# Mutating a nanobody against shikimate kinase

The starting design, a nanobody (VHH) of 115 residues, could not be placed reliably on its target, shikimate kinase from Spirochaetales. All structures and binding outcomes here were computed, and none was measured.

The target sequence, possibly a single domain of the enzyme: MMKEYLFFCGIKHCGKTTLGKIIADMMGCKCIDNDDLAYALMEGYPSIRTFFREQGKQAFMEKEVEGLRLFLQENKEPCIVSLGGGACDNEPLMELIKYYGKSVYLKVSEQVLLKRILVDGVPPFLDVSDPKGSFSRLYAIRNECYGKKCDIVVNLPDYPDVQDTARYLFARL

The starting nanobody: QLQLVESGGGLVQAGGSMRLSCAASRNIDYDYPGWHRQAPGKQRELVAKILLDVLLYADSVKGRFTISRDNTKNTVYLQMNSLKVEDTAVYYCAAIDTEYKERYWGQGTQVTVSS

The two are predicted to dock like this:
């Protein structure tokens, strides 16, 4: 039985929400995505992307914190919460979660993540003229940040079946 | 594709009550269903949302509106009590595809509160 929250952290495409849902089912609890909690507070905006473009990164981070705080204050049963890929930049968020449970850095190798990210072409958050180089810099910064701030670090394998990755992760929680 | 169909709108006097229904074409327990509204000349705003076990309400409707669901019918409800003229709006059912962060909307139903 879960006694405290688990907050899944990591770089985009590491599998936070997908693995979070599978692990939550194994543990008999729920999984919620903090982006959804934040989005619930972005009244009048058709998307998170539009909110971010019009209001900026600081306003987005404030919604991340406010949404999570409201949920944690009302929710009675600890569960798994997947955090957004940029959560480590959000100091108030990282401090808030310490009060409620443990953070888990889902660490995937740079090469594996880059392959996943490039499946449909170069995404907007990478430099199209040097996608590998720009990702390497992002990865180095985020890996250091999550490695220092998270309570648990799990080096995830790149199994073909996500269920096998989930069992690997579950064994190390 | 997910389809959402609203019903239950209409004309009501201030102080009255009304219940809106939103029938989904499939189970939406993990699609975070909710209600938004848009008054003439204003932006669409969140009214209420179900996030798993957590119910969220806009400050302007807290204590007067109740969101609920019937999972056996894939239906979400909005019970509106103590209605005010300022609640006049088109009410939209919405759900979020949590994999792609994309909202799906119903057609909308008009709620008109007369003094």
């Amino acid at each position: 039985m879960m006694k405290e929250y688990l907050f899944f952290c990591g770089i985009k495409h590491c599998g936070k929400t997908t693995l979070g849902k599978i692990i939550a089912d194994m543990m008999g609890c729920k999984c919620i995505d903090n982006d959804d909690l934040a989005y619930a507070l972005m009244e009048g905006y058709p998307s998170i992307r539009t909110f971010f473009r019009e209001q900026g990164k600081q306003a987005f981070m404030e919604k991340e914190v406010e949404g999570l705080r409201l949920f944690l204050q009302e929710n009675k049963e600890p569960c798994i919460v997947s955090l957004g890929g940029g959560a480590c930049d959000n100091e108030p968020l990282m401090e808030l979660i310490k009060y409620y449970g443990k953070s888990v850095y889902l660490k995937v190798s740079e090469q594996v993540l880059l392959k996943r990210i490039l499946v449909d072409g170069v995404p907007p958050f990478l430099d199209v003229s040097d996608p590998k180089g720009s990702f390497s810099r992002l990865y180095a910064i985020r890996n250091e940040c999550y490695g220092k701030k998270c309570d648990i670090v799990v080096n995830l394998p790149d199994y073909p079946d996500v269920q096998d990755t989930a069992r690997y992760l579950f064994a190390r929680l | 594709q997910l389809q959402l169909v609203e019903s239950g709108g209409g004309l009501v006097q201030a102080g009255g009550s009304m219940r809106l229904s939103c029938a989904a074409s499939r189970n939406i327990d993990y699609d975070y269903p909710g209600w938004h509204r848009q008054a003439p000349g204003k932006q669409r705003e969140l009214v209420a949302k179900i996030l798993l076990d957590v119910l969220l309400y806009a400050d302007s409707v807290k204590g007067r509106f109740t969101i609920s669901r019937d999972n056996t019918k894939n239906t979400v409800y909005l019970q509106m009590n103590s209605l005010k003229v300022e609640d006049t709006a088109v009410y939209y059912c919405a759900a979020i595809d949590t994999e792609y962060k994309e909202r799906y909307w119903g057609q909308g139903t008009q709620v008109t509160v007369s003094s």

Residues are numbered sequentially along each chain, not by an antibody scheme. Each candidate was made from the current lead, the best design up to that point.

1. V54I/T98E gave a predicted loss of affinity. The mutations enlarged a hydrophobic side chain in CDR2 and added a negative charge to CDR3. Neither this candidate nor the starting design had a dependable binding mode, so contacts could not explain the difference. The starting design was kept.

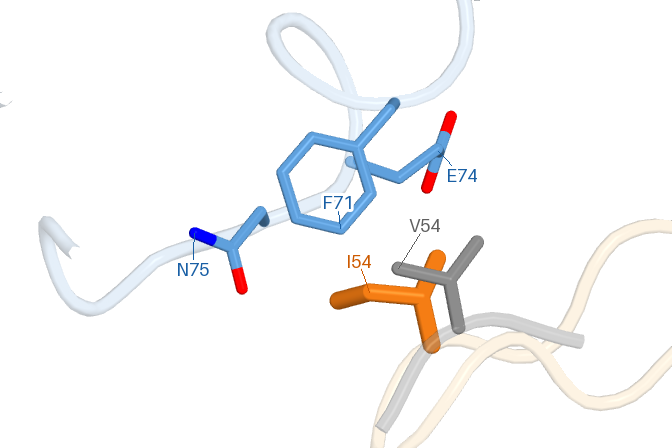
The V54I mutation with target Phe71, Glu74 and Asn75, showing the old side chain in gray, the new one in orange and target residues in blue. Throughout, dashed lines are the polar contacts of just the one model drawn; only those that persist from model to model count as bonds in the text.

2. D53V brought a large predicted gain and became the current lead. The nanobody now took up a well-defined position, with Val53 of CDR2 resting against target Glu74 and Asn75. An aspartate there would probably be repelled by the target's glutamate, whereas valine is uncharged and can lie along the nonpolar part of that side chain.

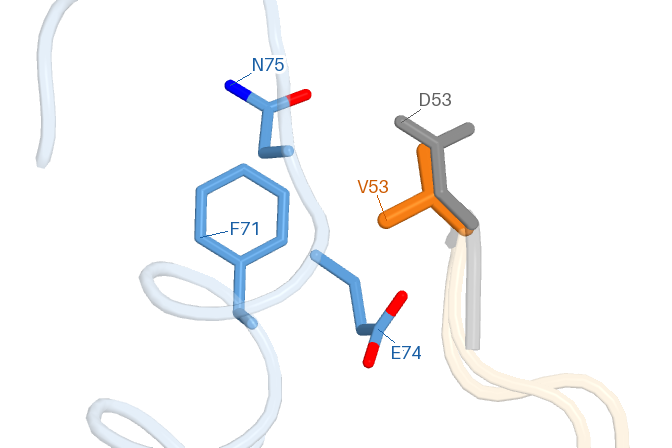
The D53V mutation with target Phe71, Glu74 and Asn75, the old binder superimposed on the new pose.

3. V53D/I96L was expected to reduce affinity greatly and was discarded. In the current lead, Val53 met target Glu74 and Asn75, while Ile96 of CDR3 lay against target Tyr39 and Ala40. The candidate had no reliable placement. Restoring the aspartate could account for that by itself, so the effect of leucine at position 96 remained unknown.

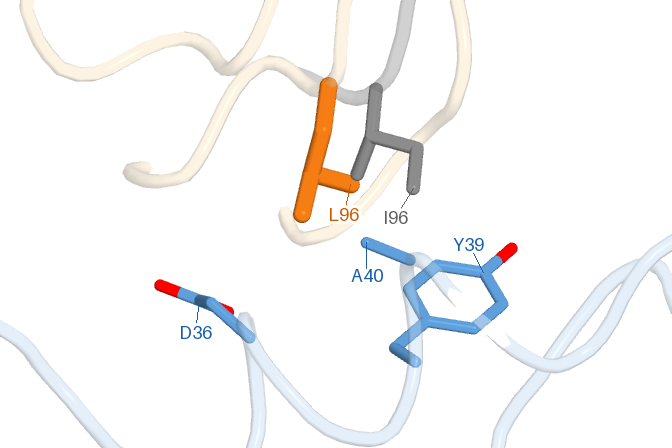
The I96L mutation with target Asp36, Tyr39 and Ala40.

4. Y30F left predicted affinity essentially unchanged and was not adopted. Both tyrosine and phenylalanine at this CDR1 position leaned against target Lys30 and Ile32. The two differ only by a hydroxyl group, which apparently contributed little.

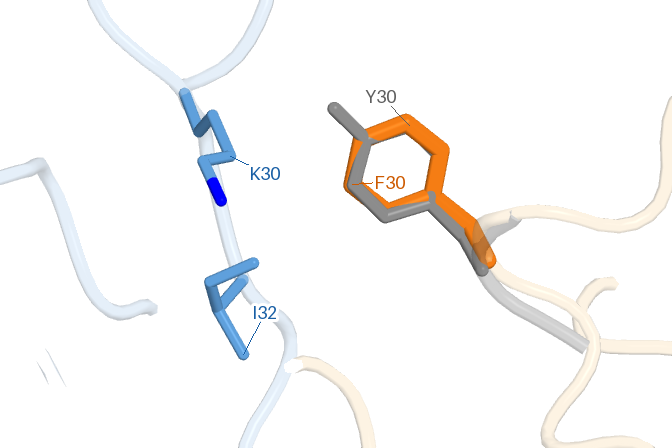
The Y30F mutation with target Lys30 and Ile32.

5. Y30D/K101N produced a predicted loss, and the current lead stood. Binder Asp30 only grazed target Lys30 and lacked the tyrosine's contact with target Ile32. In CDR3, Lys101 had formed salt bridges with target Asp33 and Asp36 and a backbone hydrogen bond to target Tyr39; the shorter, neutral asparagine merely brushed target Asp36, Tyr39 and Pro46. A new salt bridge between binder Arg103 and target Glu43 evidently did not compensate. Either mutation, or both, could have caused the loss.

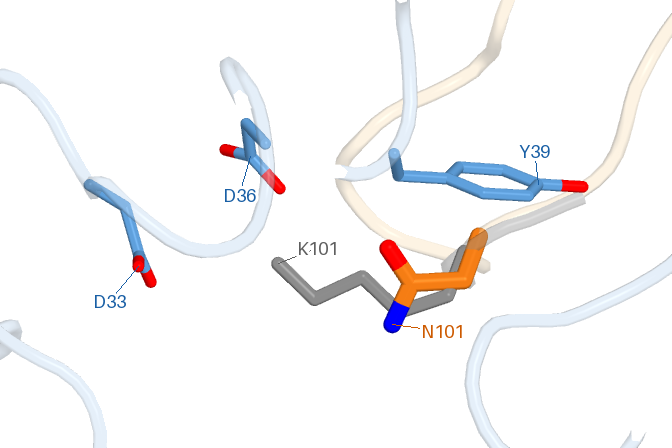
The K101N mutation with target Asp33, Asp36 and Tyr39.

6. L51A/R103N led to a large predicted loss and was dropped. Leu51 of CDR2 had made hydrophobic contact with target Leu37 and Leu70, and Arg103 of CDR3 had hydrogen-bonded to the target backbone at Tyr39 and Met42. With both side chains shortened, the nanobody no longer had a defined position. Lost reach was a plausible cause at either site.

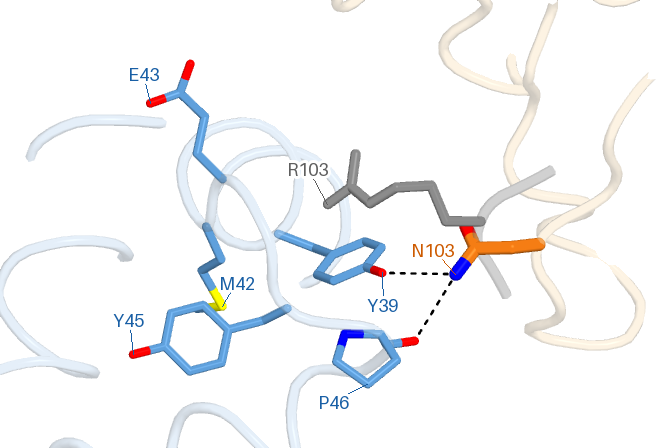
The R103N mutation with target Tyr39, Met42, Glu43, Tyr45 and Pro46.

7. L56F was expected to reduce affinity sharply, so leucine was retained. Leu56 of CDR2 had only skimmed target Leu41, yet the phenylalanine variant could not be placed with confidence. So faint a contact did not explain the result, although the bulkier, rigid ring may not have fitted at the edge of the interface.

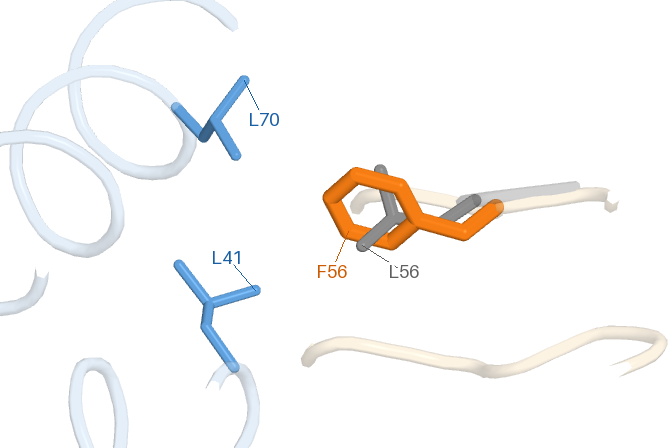
The L56F mutation with target Leu41 and Leu70.

8. E102D made no appreciable difference to predicted affinity, and the current lead stayed. Both acidic residues at this CDR3 position had only marginal contact with target Tyr39, so shortening the side chain probably disturbed little.

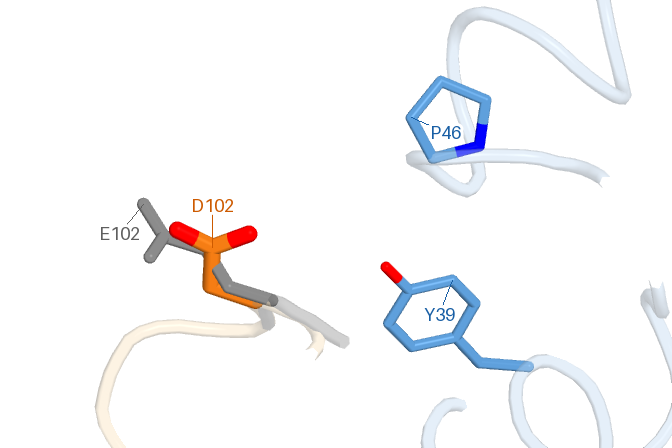
The E102D mutation with target Tyr39 and Pro46.

9. V54P/K101F resulted in a large predicted loss and was rejected. Binder Val54 had sat against target Leu70 and Glu74, and binder Lys101 had paired with target Asp33 and Asp36; the candidate had no dependable binding mode. Proline may have distorted CDR2, and phenylalanine could offer the aspartates no positive charge, but these effects could not be separated.

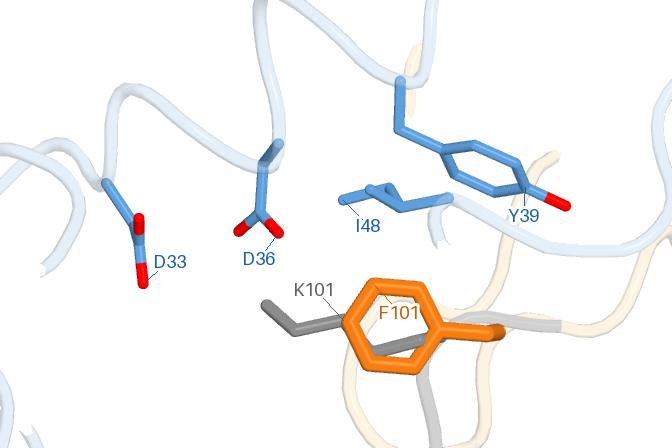
The K101F mutation with target Asp33, Asp36, Tyr39 and Ile48.

10. K49N/R103Q was expected to reduce affinity greatly and was set aside. In CDR2, Asn49 preserved the lysine's hydrogen bond to the backbone of target Ala40 but not its salt bridge with target Glu43. Binder Gln103 lay against target Tyr39 and bonded to it through its own backbone, but lacked the arginine's bonds to the target backbone at Tyr39 and Met42. Elsewhere, framework His36 lost its hydrogen bond to target Glu43, binder Tyr30 left target Ile32, and binder Leu51 exchanged target Leu70 for Ala40. Removing two long, positive side chains seemed to have shifted the wider interface.

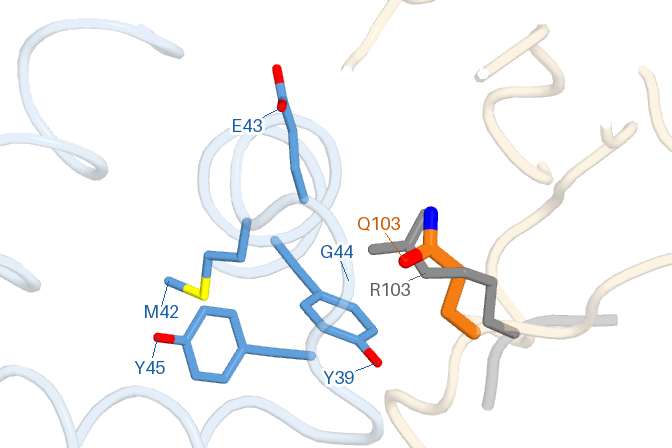
The R103Q mutation with target Tyr39, Met42, Glu43, Gly44 and Tyr45.

11. Y32T caused a large predicted loss and was not kept. Tyr32 of CDR1 had spanned Asp36, Leu37 and Ala40 on a target helix, whereas threonine scarcely reached Ala40. Binder Leu51 again traded target Leu70 for Ala40, binder Ile96 lost its contact with target Ala40, and binder Arg103 lost its bond to the backbone of target Tyr39. The broad ring therefore appeared both to cover the helix and to help seat the other loops.

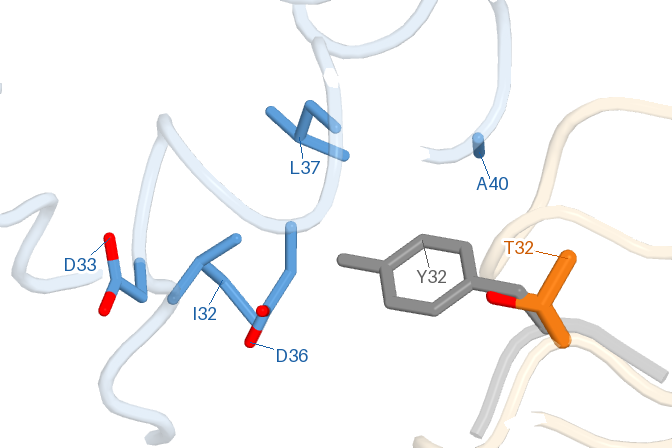
The Y32T mutation with target Ile32, Asp33, Asp36, Leu37 and Ala40.

12. Y32L gave a predicted loss, milder than that with threonine, and tyrosine stayed. Leucine maintained contact with target Asp36 but not with Leu37 or Ala40. The order of tyrosine, then leucine, then threonine suggested that this position rewarded coverage of the helix face.

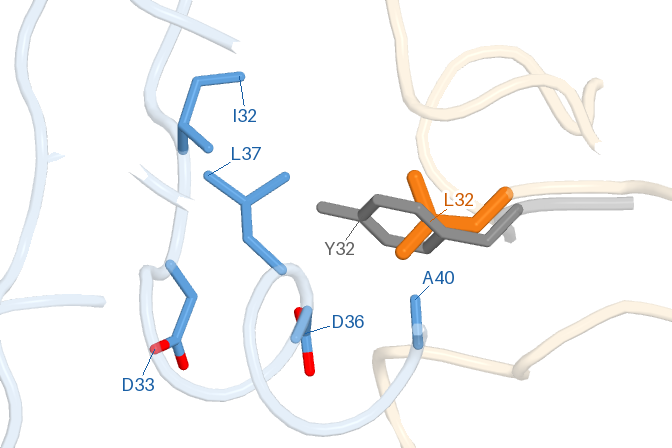
The Y32L mutation with target Ile32, Asp33, Asp36, Leu37 and Ala40.

13. Y100V was expected to enhance affinity and joined D53V in the current lead. Neither residue at this CDR3 position touched the target consistently, so direct contacts did not explain the gain. The smaller, beta-branched valine may have favored a loop shape that suited its neighbors.

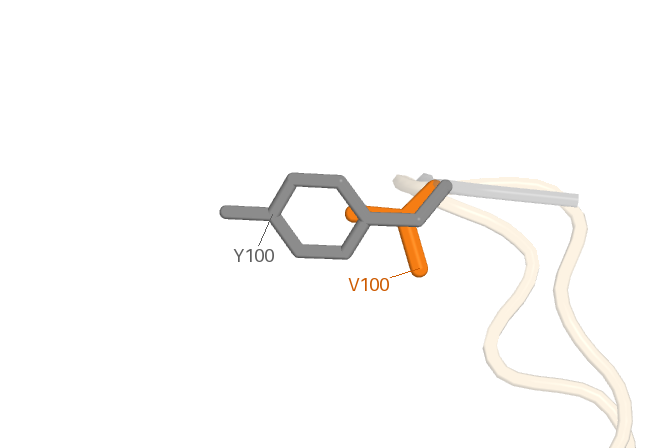
The Y100V mutation, with no target residue near enough to be drawn.

14. P33A/E102K yielded a predicted gain, and both mutations entered the current lead. Position 33 in CDR1 had no persistent target contact before or after, and binder Lys102 brushed target Tyr39 as the glutamate had. The contact changes lay elsewhere. Binder Leu51 left target Leu70 and gained Ala40 and Leu41, while binder Arg103 added a backbone hydrogen bond to target Tyr39. Binder Tyr30 and Leu46 lost contact with target Lys30 and Glu43, respectively. Freeing the backbone from proline, or reversing a charge near an acidic surface, could have encouraged this adjustment, but neither mutation was tested alone.

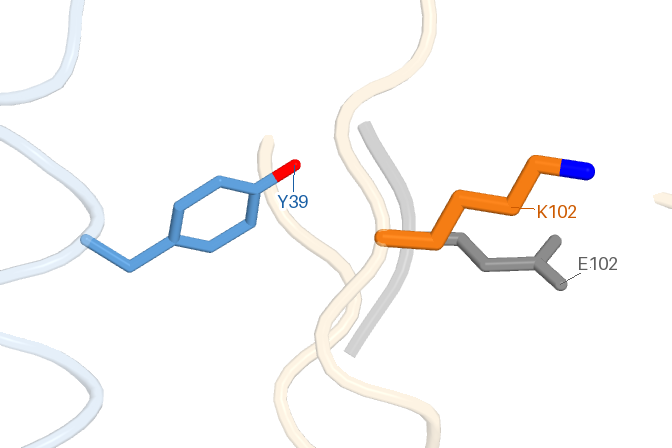
The E102K mutation with target Tyr39.

15. K102R was about neutral for predicted affinity, so lysine remained. Arginine, like every other residue tried here, made only glancing contact with target Tyr39. Side-chain shape seemed to matter little at this position when charge was conserved.

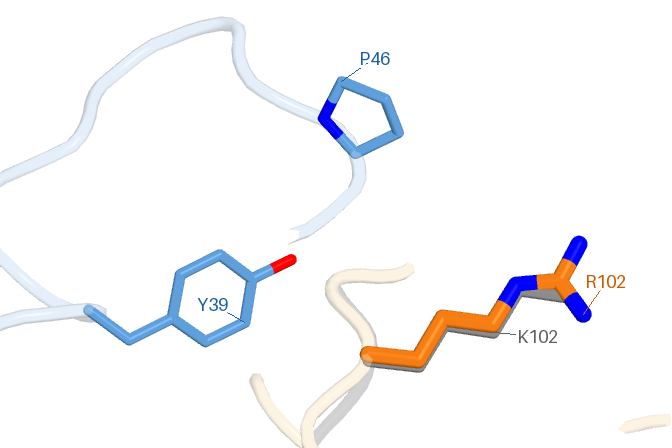
The K102R mutation with target Tyr39 and Pro46.

The best design overall was candidate 14, which carried P33A/D53V/Y100V/E102K. It had a confidently modelled interface and a large predicted gain over the starting design.

Its sequence: QLQLVESGGGLVQAGGSMRLSCAASRNIDYDYAGWHRQAPGKQRELVAKILLVVLLYADSVKGRFTISRDNTKNTVYLQMNSLKVEDTAVYYCAAIDTEVKKRYWGQGTQVTVSS

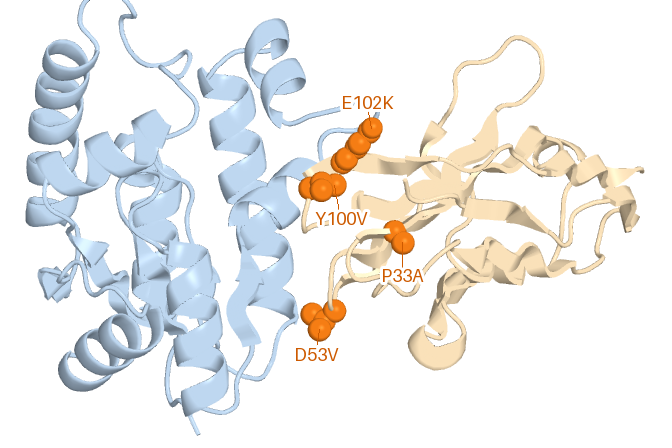
The whole final complex, with the target in pale blue, the binder in pale orange and the side chains of P33A/D53V/Y100V/E102K as orange spheres.

The predictions favored a binder that covered the target's helical surface around Asp36 to Leu41 and Leu70 to Glu74. A large aromatic residue at binder position 32 suited the first stretch, alongside binder Ile96 and Thr98. In CDR2, the aliphatic run of Leu51, Leu52, Val53 and Val54 extended across both, with valine much preferred to aspartate at position 53.

Around this core, the modelled interface relied on long, positive side chains: binder Lys49 for target Glu43, binder Lys101 for target Asp33 and Asp36, and binder Arg103 for the target backbone at Tyr39, Met42 and Tyr45. These were changed only in double mutants, so their individual worth remained uncertain. Binder His36 also bonded to target Glu43, and binder Glu99 paired with target Lys21, though neither was varied. Away from the close contacts, the predictions favored binder Val100 and the combination of Ala33 with Lys102, and tolerated conservative changes at positions 30 and 102. They disfavored aspartate at 53, smaller side chains at 32, phenylalanine at 56, and every double mutant that removed a positive charge at 49, 101 or 103.